Researcher: How does a nanobody grip a largely helical surface where greasy side chains lie among charged and polar ones? It has to cover the former without stranding the latter. The target is a DUF3343 domain-containing protein from an Oscillospiraceae bacterium.

The target sequence is: MQRYCFTFRSITSAMQAQTLLKQAGIPAALMRTPSELRTHGCGYCLSVGEKSYFASESILMQGEKRYQKSYQRTEHGSWQEVEA

The starting nanobody is: QVQLQESGGGLVQAGGSLRLSCAVSGILVSSAVMYWYRQAPGKQRELVAIIDPDGYTYYADSAKGRFTISRDNTKNTVYLQMDNLKPEDTAVYYCNAYRRRRNYWGQGTQVTVSS

In silico complex, binder last:
């Protein structure tokens, strides 16, 4: 079950991030950012499973931050920004 | 004040095993994403294994099936069990902790695998 997403301004940066996660054995689905989140200018996101969030966030923060924001899908089906 | 100290490296023949330890002070290993990386001479540092705060593990393809990351929360120590070692595993192995958007690194321990 995909419970988190990381947002990106370009498909190129999302694909680069996806490659980093794949190299660590973490599957991530590239998709269009959910419509309710697109007001921030980030049209693409990588969706990861609930148990992969900490490792994924860590990998995408190594050296330089590779994503704009991260969101958790609530039990009601909406998205909530993950606090730093 | 956060410190990571690797140990357990050494010289081993191909096919042998080693267990690396990373003793941590200043933070709880159960509160961080813990990594093992390695760096061979003239090469870039590469990921080996990850254990996250919830205990989920992830491995690079080169380590799958041969290496096992684990931790002991009571000793605040992370381990890397390395089995069926090959000469291409020769590298300095580093422990790394990521917590609250900060990275902490150990000094590394040398592993040398002879053919």
């Amino acid at each position: 079950m995909q419970r988190y997403c990381f947002t990106f301004r370009s498909i190129t940066s999302a694909m680069q991030a996806q490659t980093l996660l794949k190299q660590a054995g973490i599957p991530a689905a590239l998709m269009r950012t959910p419509s309710e989140l697109r007001t921030h200018g980030c049209g693409y996101c990588l969706s990861v499973g609930e148990k992969s969030y900490f490792a994924s966030e860590s990998i995408l923060m190594q050296g330089e931050k590779r994503y704009q924001k991260s969101y958790q899908r609530t039990e009601h089906g909406s998205w909530q920004e993950v606090e730093a | 004040q956060v410190q990571l100290q690797e140990s357990g490296g050494g010289l081993v023949q191909a096919g042998g095993s080693l267990r690396l330890s990373c003793a941590v002070s200043g933070i709880l290993v159960s509160s961080a994403v813990m990594y093992w990386y390695r760096q061979a001479p003239g090469k870039q540092r590469e990921l080996v294994a990850i254990i996250d705060p919830d205990g989920y593990t992830y491995y690079a393809d080169s380590a799958k099936g041969r290496f096992t990351i684990s931790r002991d929360n009571t000793k605040n120590t992370v381990y890397l069990q390395m089995d069926n070692l090959k000469p291409e595993d020769t590298a300095v192995y580093y422990c790394n902790a990521y917590r609250r958007r900060r990275n902490y690194w150990g000094q590394g321990t040398q592993v040398t695998v002879s053919s």

Modeller: The structures and binding effects here all come from calculation, not experiment. Numbering runs sequentially along each chain, with no antibody scheme.

Researcher: The first round combines Y35->A in CDR1 with D52->E in CDR2. What happens?

Modeller: The result is a far better predicted binder and becomes the running best. Y35 hydrogen-bonds to the target's S58 and I59 backbone, whereas alanine makes no lasting contact. D52 only grazes the target, but E52 reaches its A55 backbone. The binder's L47 and I50 gain contacts with target I59 and A55, so removing the ring may let the surfaces settle together, though neither mutation is isolated.

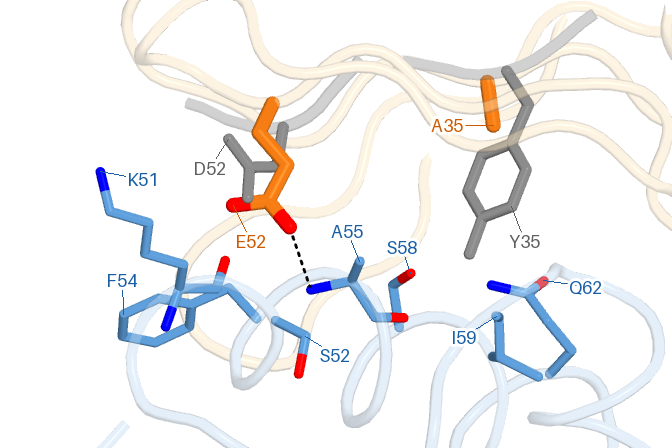
Y35->A and D52->E near target A55, S58 and I59, with old side chains gray, new ones orange and target residues blue. In every panel, a dashed line is a polar contact in that particular model; only those that persist from model to model count as bonds in the text.

Researcher: What about Y58->F in CDR2 with R101->V in CDR3?

Modeller: The pair is predicted to be harmless but no improvement, so it is not kept. Phenylalanine covers the target's I26, S52 and A55 just as tyrosine does. Valine gives up arginine's polar bonds and rests against target M61 and A84.

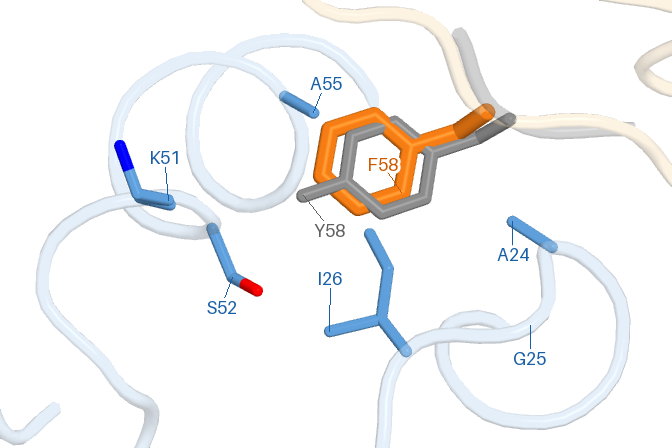
Y58->F beside target I26, S52 and A55.

Researcher: And R101->V alone?

Modeller: That is predicted to be harmful. Arginine forms a salt bridge with the target's E57 and hydrogen-bonds to its S70 and V82 backbone, while valine reaches only A84. By inference, Y58->F offsets this loss in the previous round.

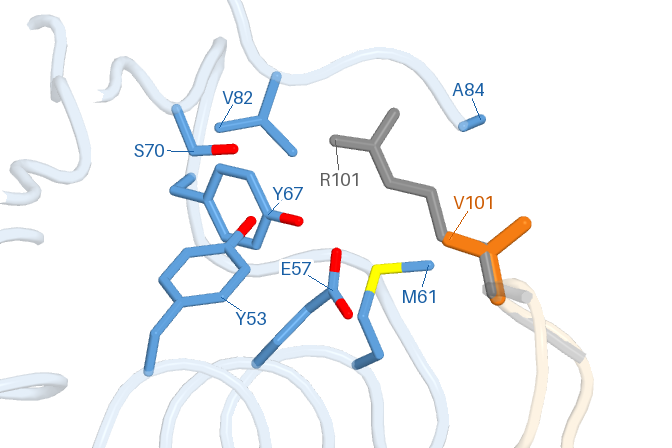
R101->V near target E57, S70, V82 and A84.

Researcher: How does Y58->W fare with N103->F in CDR3?

Modeller: It gives a much poorer predicted binder, with no reliable placement on the target. Phenylalanine cannot reproduce N103's hydrogen bonds to target Q62 and the M61 backbone, and tryptophan adds bulk. Either could be responsible.

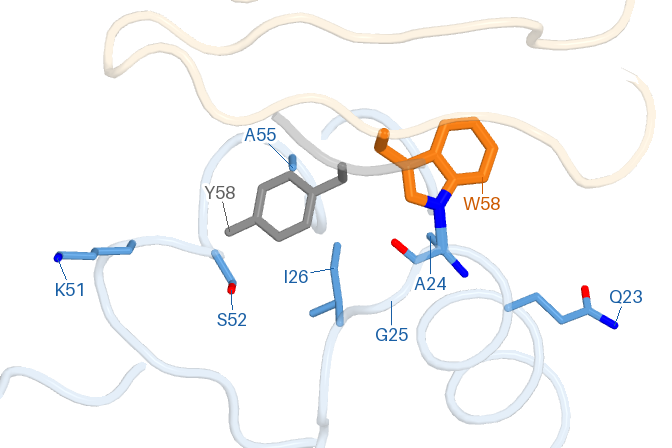
Y58->W near target I26, S52 and A55.

Researcher: Next is E52->Q.

Modeller: This mutation is predicted to be helpful and joins the running best. Glutamine keeps the contact with target A55 and adds a hydrogen bond to the K51 backbone. Its amide can donate to a backbone carbonyl, as a charged glutamate cannot, which may explain the gain.

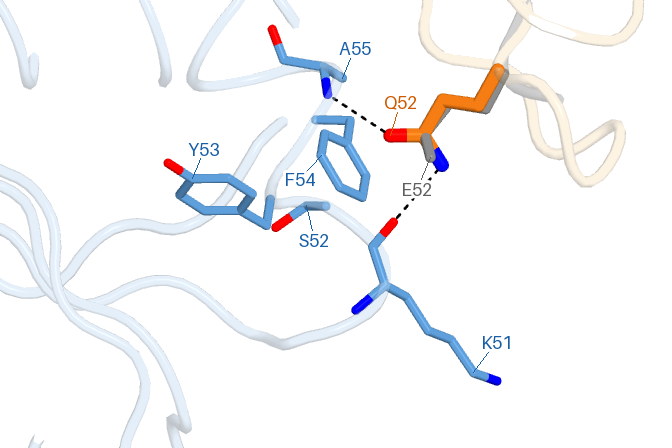
E52->Q beside target K51 and A55.

Researcher: With Q52 in place, what does R101->V do?

Modeller: It again makes a poorer predicted binder. The links to target E57, M61 and V82 disappear, leaving A84. Arginine lies near the target's positive K65, but its favorable contacts seem to outweigh that repulsion.

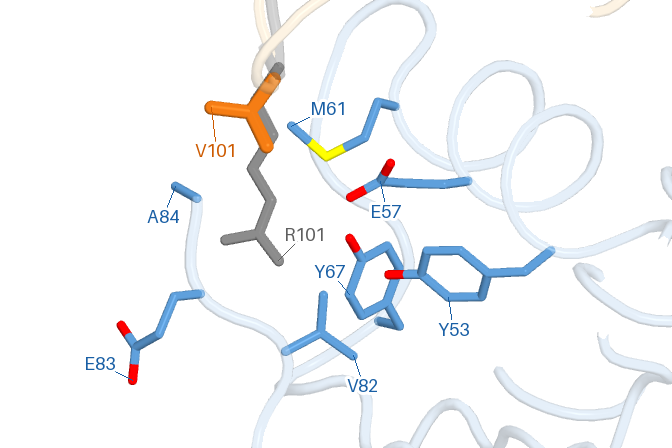
R101->V near target E57, M61, V82 and A84.

Researcher: What if Q52->N shortens the amide?

Modeller: The change is predicted to be neutral, and Q52 stays. Asparagine still bonds to the target's K51 backbone but loses A55, suggesting that this contact is dispensable.

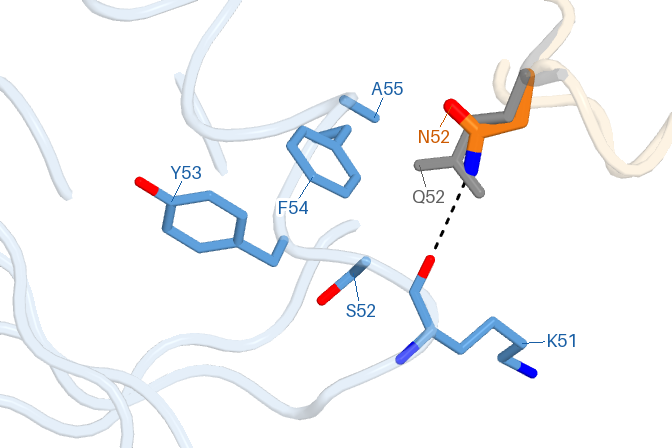
Q52->N beside target K51 and A55.

Researcher: And Q52->H together with N103->I?

Modeller: They are predicted to be very harmful. No dependable complex emerges, so the new contacts are unknown. Isoleucine cannot supply N103's side-chain hydrogen bonds, and histidine may fit poorly where glutamine meets the target backbone, but the effects are inseparable.

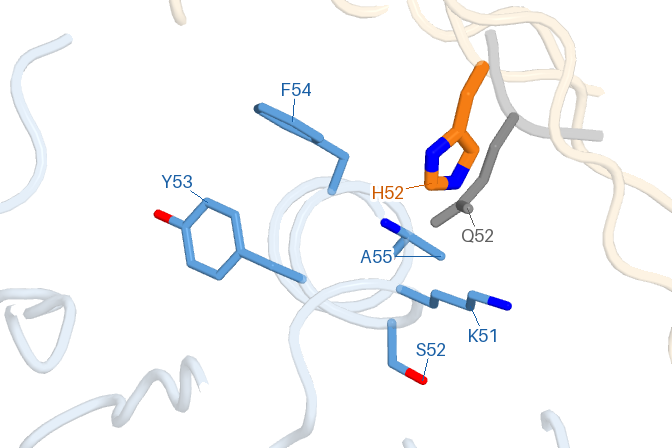
Q52->H near target K51 and A55.

Researcher: What comes of V33->T in CDR1 with R101->N?

Modeller: A far poorer predicted binder, whose position on the target is uncertain. Threonine puts a hydroxyl where valine lies against target F54 and S58, and asparagine lacks the charge for a salt bridge with E57. Both are plausible costs.

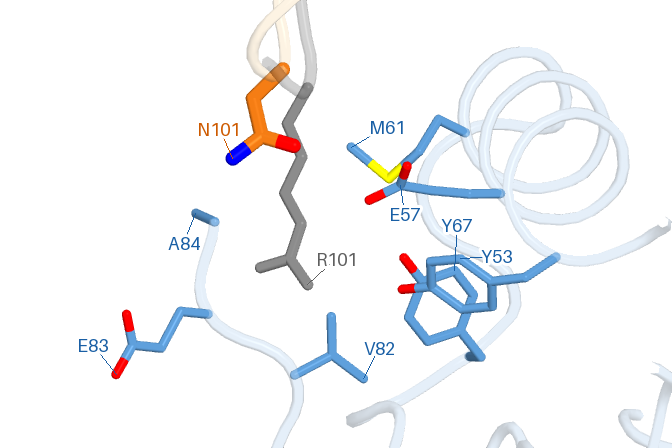
R101->N near target E57, M61 and V82.

Researcher: Take A35->Y with R99->Y in CDR3.

Modeller: This pair is predicted to be strongly harmful, and no convincing arrangement is found. Neither original residue holds a steady contact, so lost contacts don't explain it. The restored ring at 35 might crowd the interface, but the starting design accommodates it, and R99->Y may matter too.

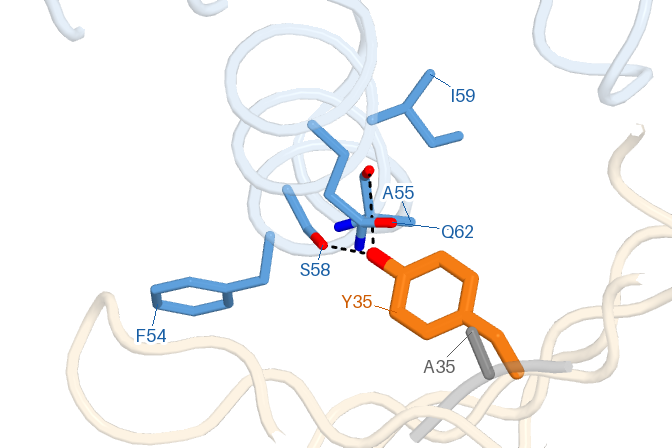
A35->Y near target S58 and I59.

Researcher: How about V33->L with R101->W?

Modeller: That design is a poorer predicted binder. Leucine adds target A55 to valine's contacts, while the binder's Q52 loses its bond to target K51. Tryptophan hydrogen-bonds to target E57 and lies against E83 and A84, but forms no salt bridge.

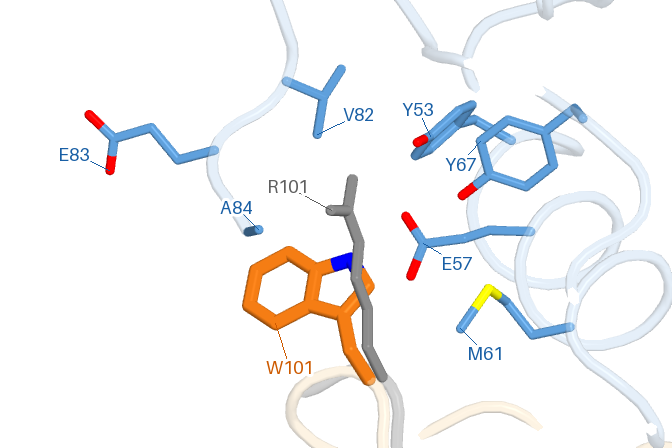
R101->W near target E57, E83 and A84.

Researcher: And R101->W by itself?

Modeller: Alone it is also predicted to be harmful. The ring covers target E57, M61, E83 and A84, without the salt bridge or the bond to the V82 backbone. Nonpolar bulk appears to be a weak substitute for positive charge in this acidic corner.

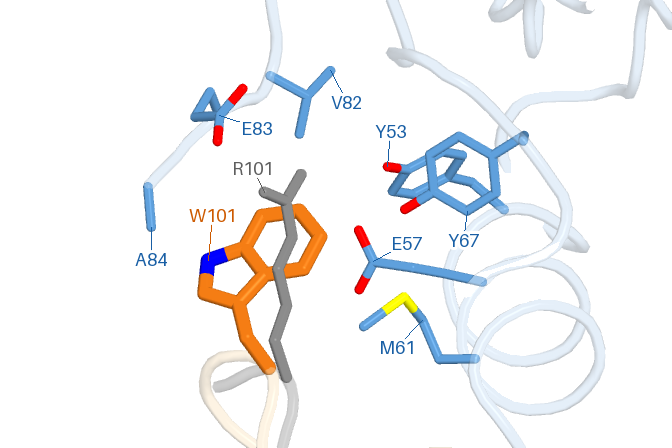
R101->W near target E57, M61, E83 and A84.

Researcher: What does Y98->Q do in CDR3?

Modeller: It yields a much poorer predicted binder. Tyrosine lies across the target's E57, S58 and M61 and hydrogen-bonds to E57. Glutamine keeps S58 and M61 but loses E57, so the ring's surface and the hydroxyl's reach probably matter.

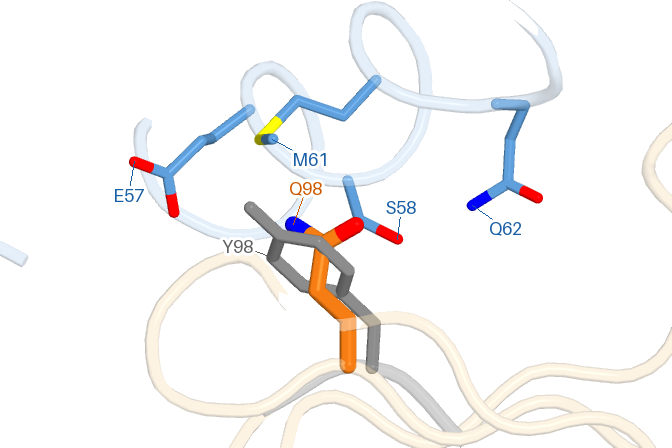
Y98->Q beside target E57, S58 and M61.

Researcher: Now Q52->D with Y58->F?

Modeller: Together they are predicted to be helpful, and both enter the running best. Aspartate gives up glutamine's backbone bonds and only skims the target, while the binder's P53 regains target F54. F58 keeps tyrosine's contacts. Shedding a hydroxyl beside the target's greasy I26 and A55 may help, as the second round suggests, but this pair cannot assign the credit.

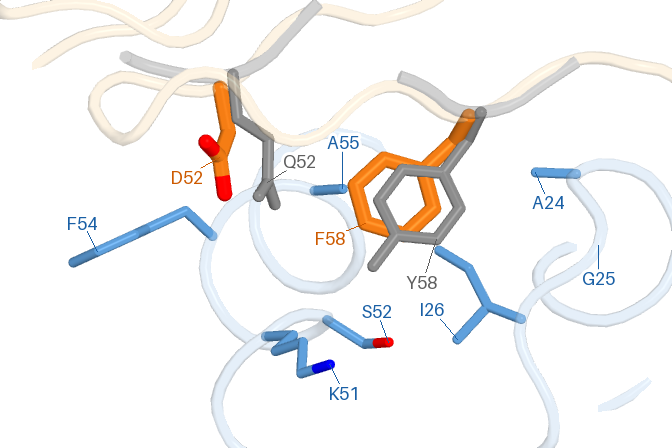
Y58->F and Q52->D near target I26, K51, F54 and A55.

Researcher: What follows from F58->Y with Y98->W?

Modeller: A far poorer predicted binder. Y58 adds a hydrogen bond to the target's K51 backbone, and W98 preserves tyrosine's contacts. The binder's P53 loses target F54 and R101 loses target M61, but these shifts don't readily explain so large a drop.

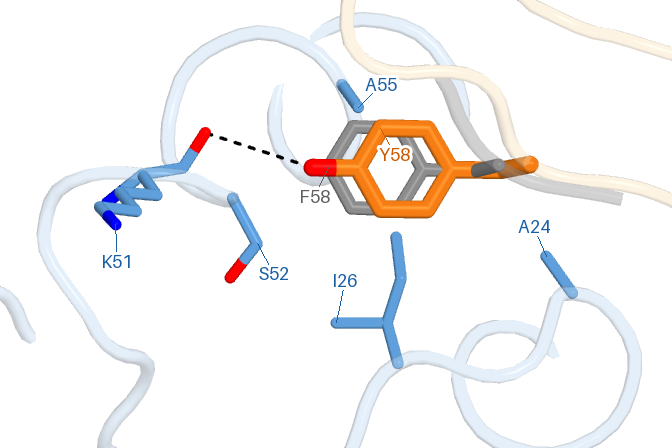
F58->Y beside target I26, K51, S52 and A55.

Researcher: And F58->Y with V33->Y?

Modeller: These are predicted to be very harmful. Position 58 keeps its contacts, while Y33 trades target S58 for A55. The binder's D52 and D54 gain salt bridges to target K51, but I50 and P53 lose their hold on target A55 and F54. A large ring at 33 may disturb the close fit, though its effect is not isolated.

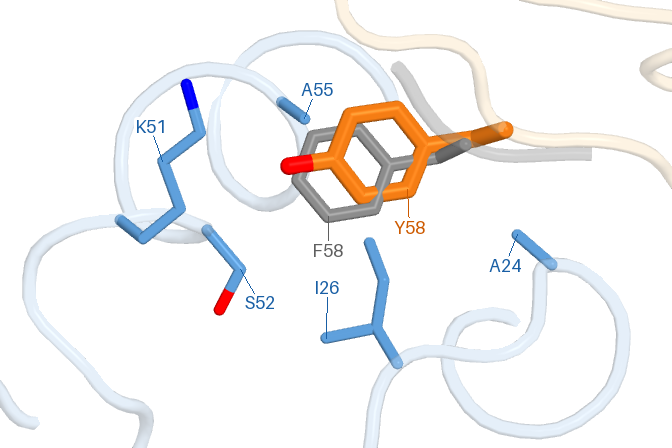
F58->Y near target I26, S52 and A55.

Researcher: What about F58->W alone?

Modeller: It is a much poorer predicted binder. Tryptophan retains target I26, S52 and A55 and adds K51, so no lost contact accounts for the result. The larger ring may simply fit less well.

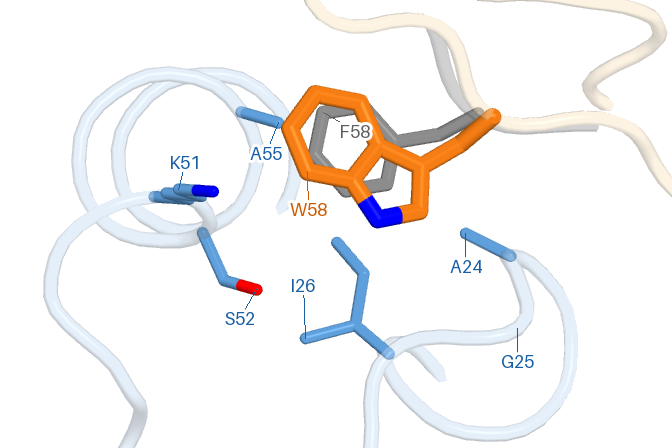
F58->W beside target I26, K51, S52 and A55.

Researcher: Which design is best overall?

Modeller: The one from the Q52->D and Y58->F round, a far better predicted binder than the start, with a confidently modelled interface. Position 52 is back to aspartate, so the net mutations are just Y35->A and Y58->F.

Its sequence is: QVQLQESGGGLVQAGGSLRLSCAVSGILVSSAVMAWYRQAPGKQRELVAIIDPDGYTFYADSAKGRFTISRDNTKNTVYLQMDNLKPEDTAVYYCNAYRRRRNYWGQGTQVTVSS

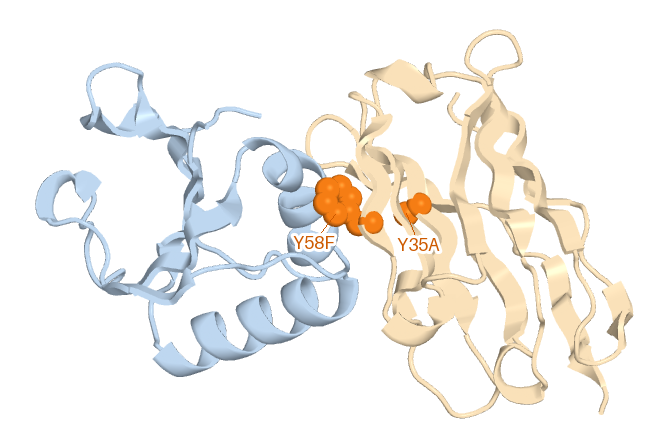
The final complex, with the target pale blue, the binder pale orange and side chains that differ from the start as orange spheres.

Researcher: So what does this target want from a binder?

Modeller: The predictions favor a compact nonpolar face against the target's helices. The binder's V33, L47, I50 and P53 cover target A24, F54, A55, S58 and I59, with a small alanine at 35 and phenylalanine at 58 against target I26. Position 52 accepts several acids and amides.

In CDR3 they favor tyrosine at 98 across target E57 and M61, and arginine at 101 to pair with E57 and bond to the V82 backbone. N103 supplies hydrogen bonds to target M61 and Q62, although its evidence comes only from paired mutations.

They argue against tryptophan at 58, glutamine at 98 and uncharged replacements at 101, and less certainly against extra bulk at 33 or 35 and nonpolar residues at 103.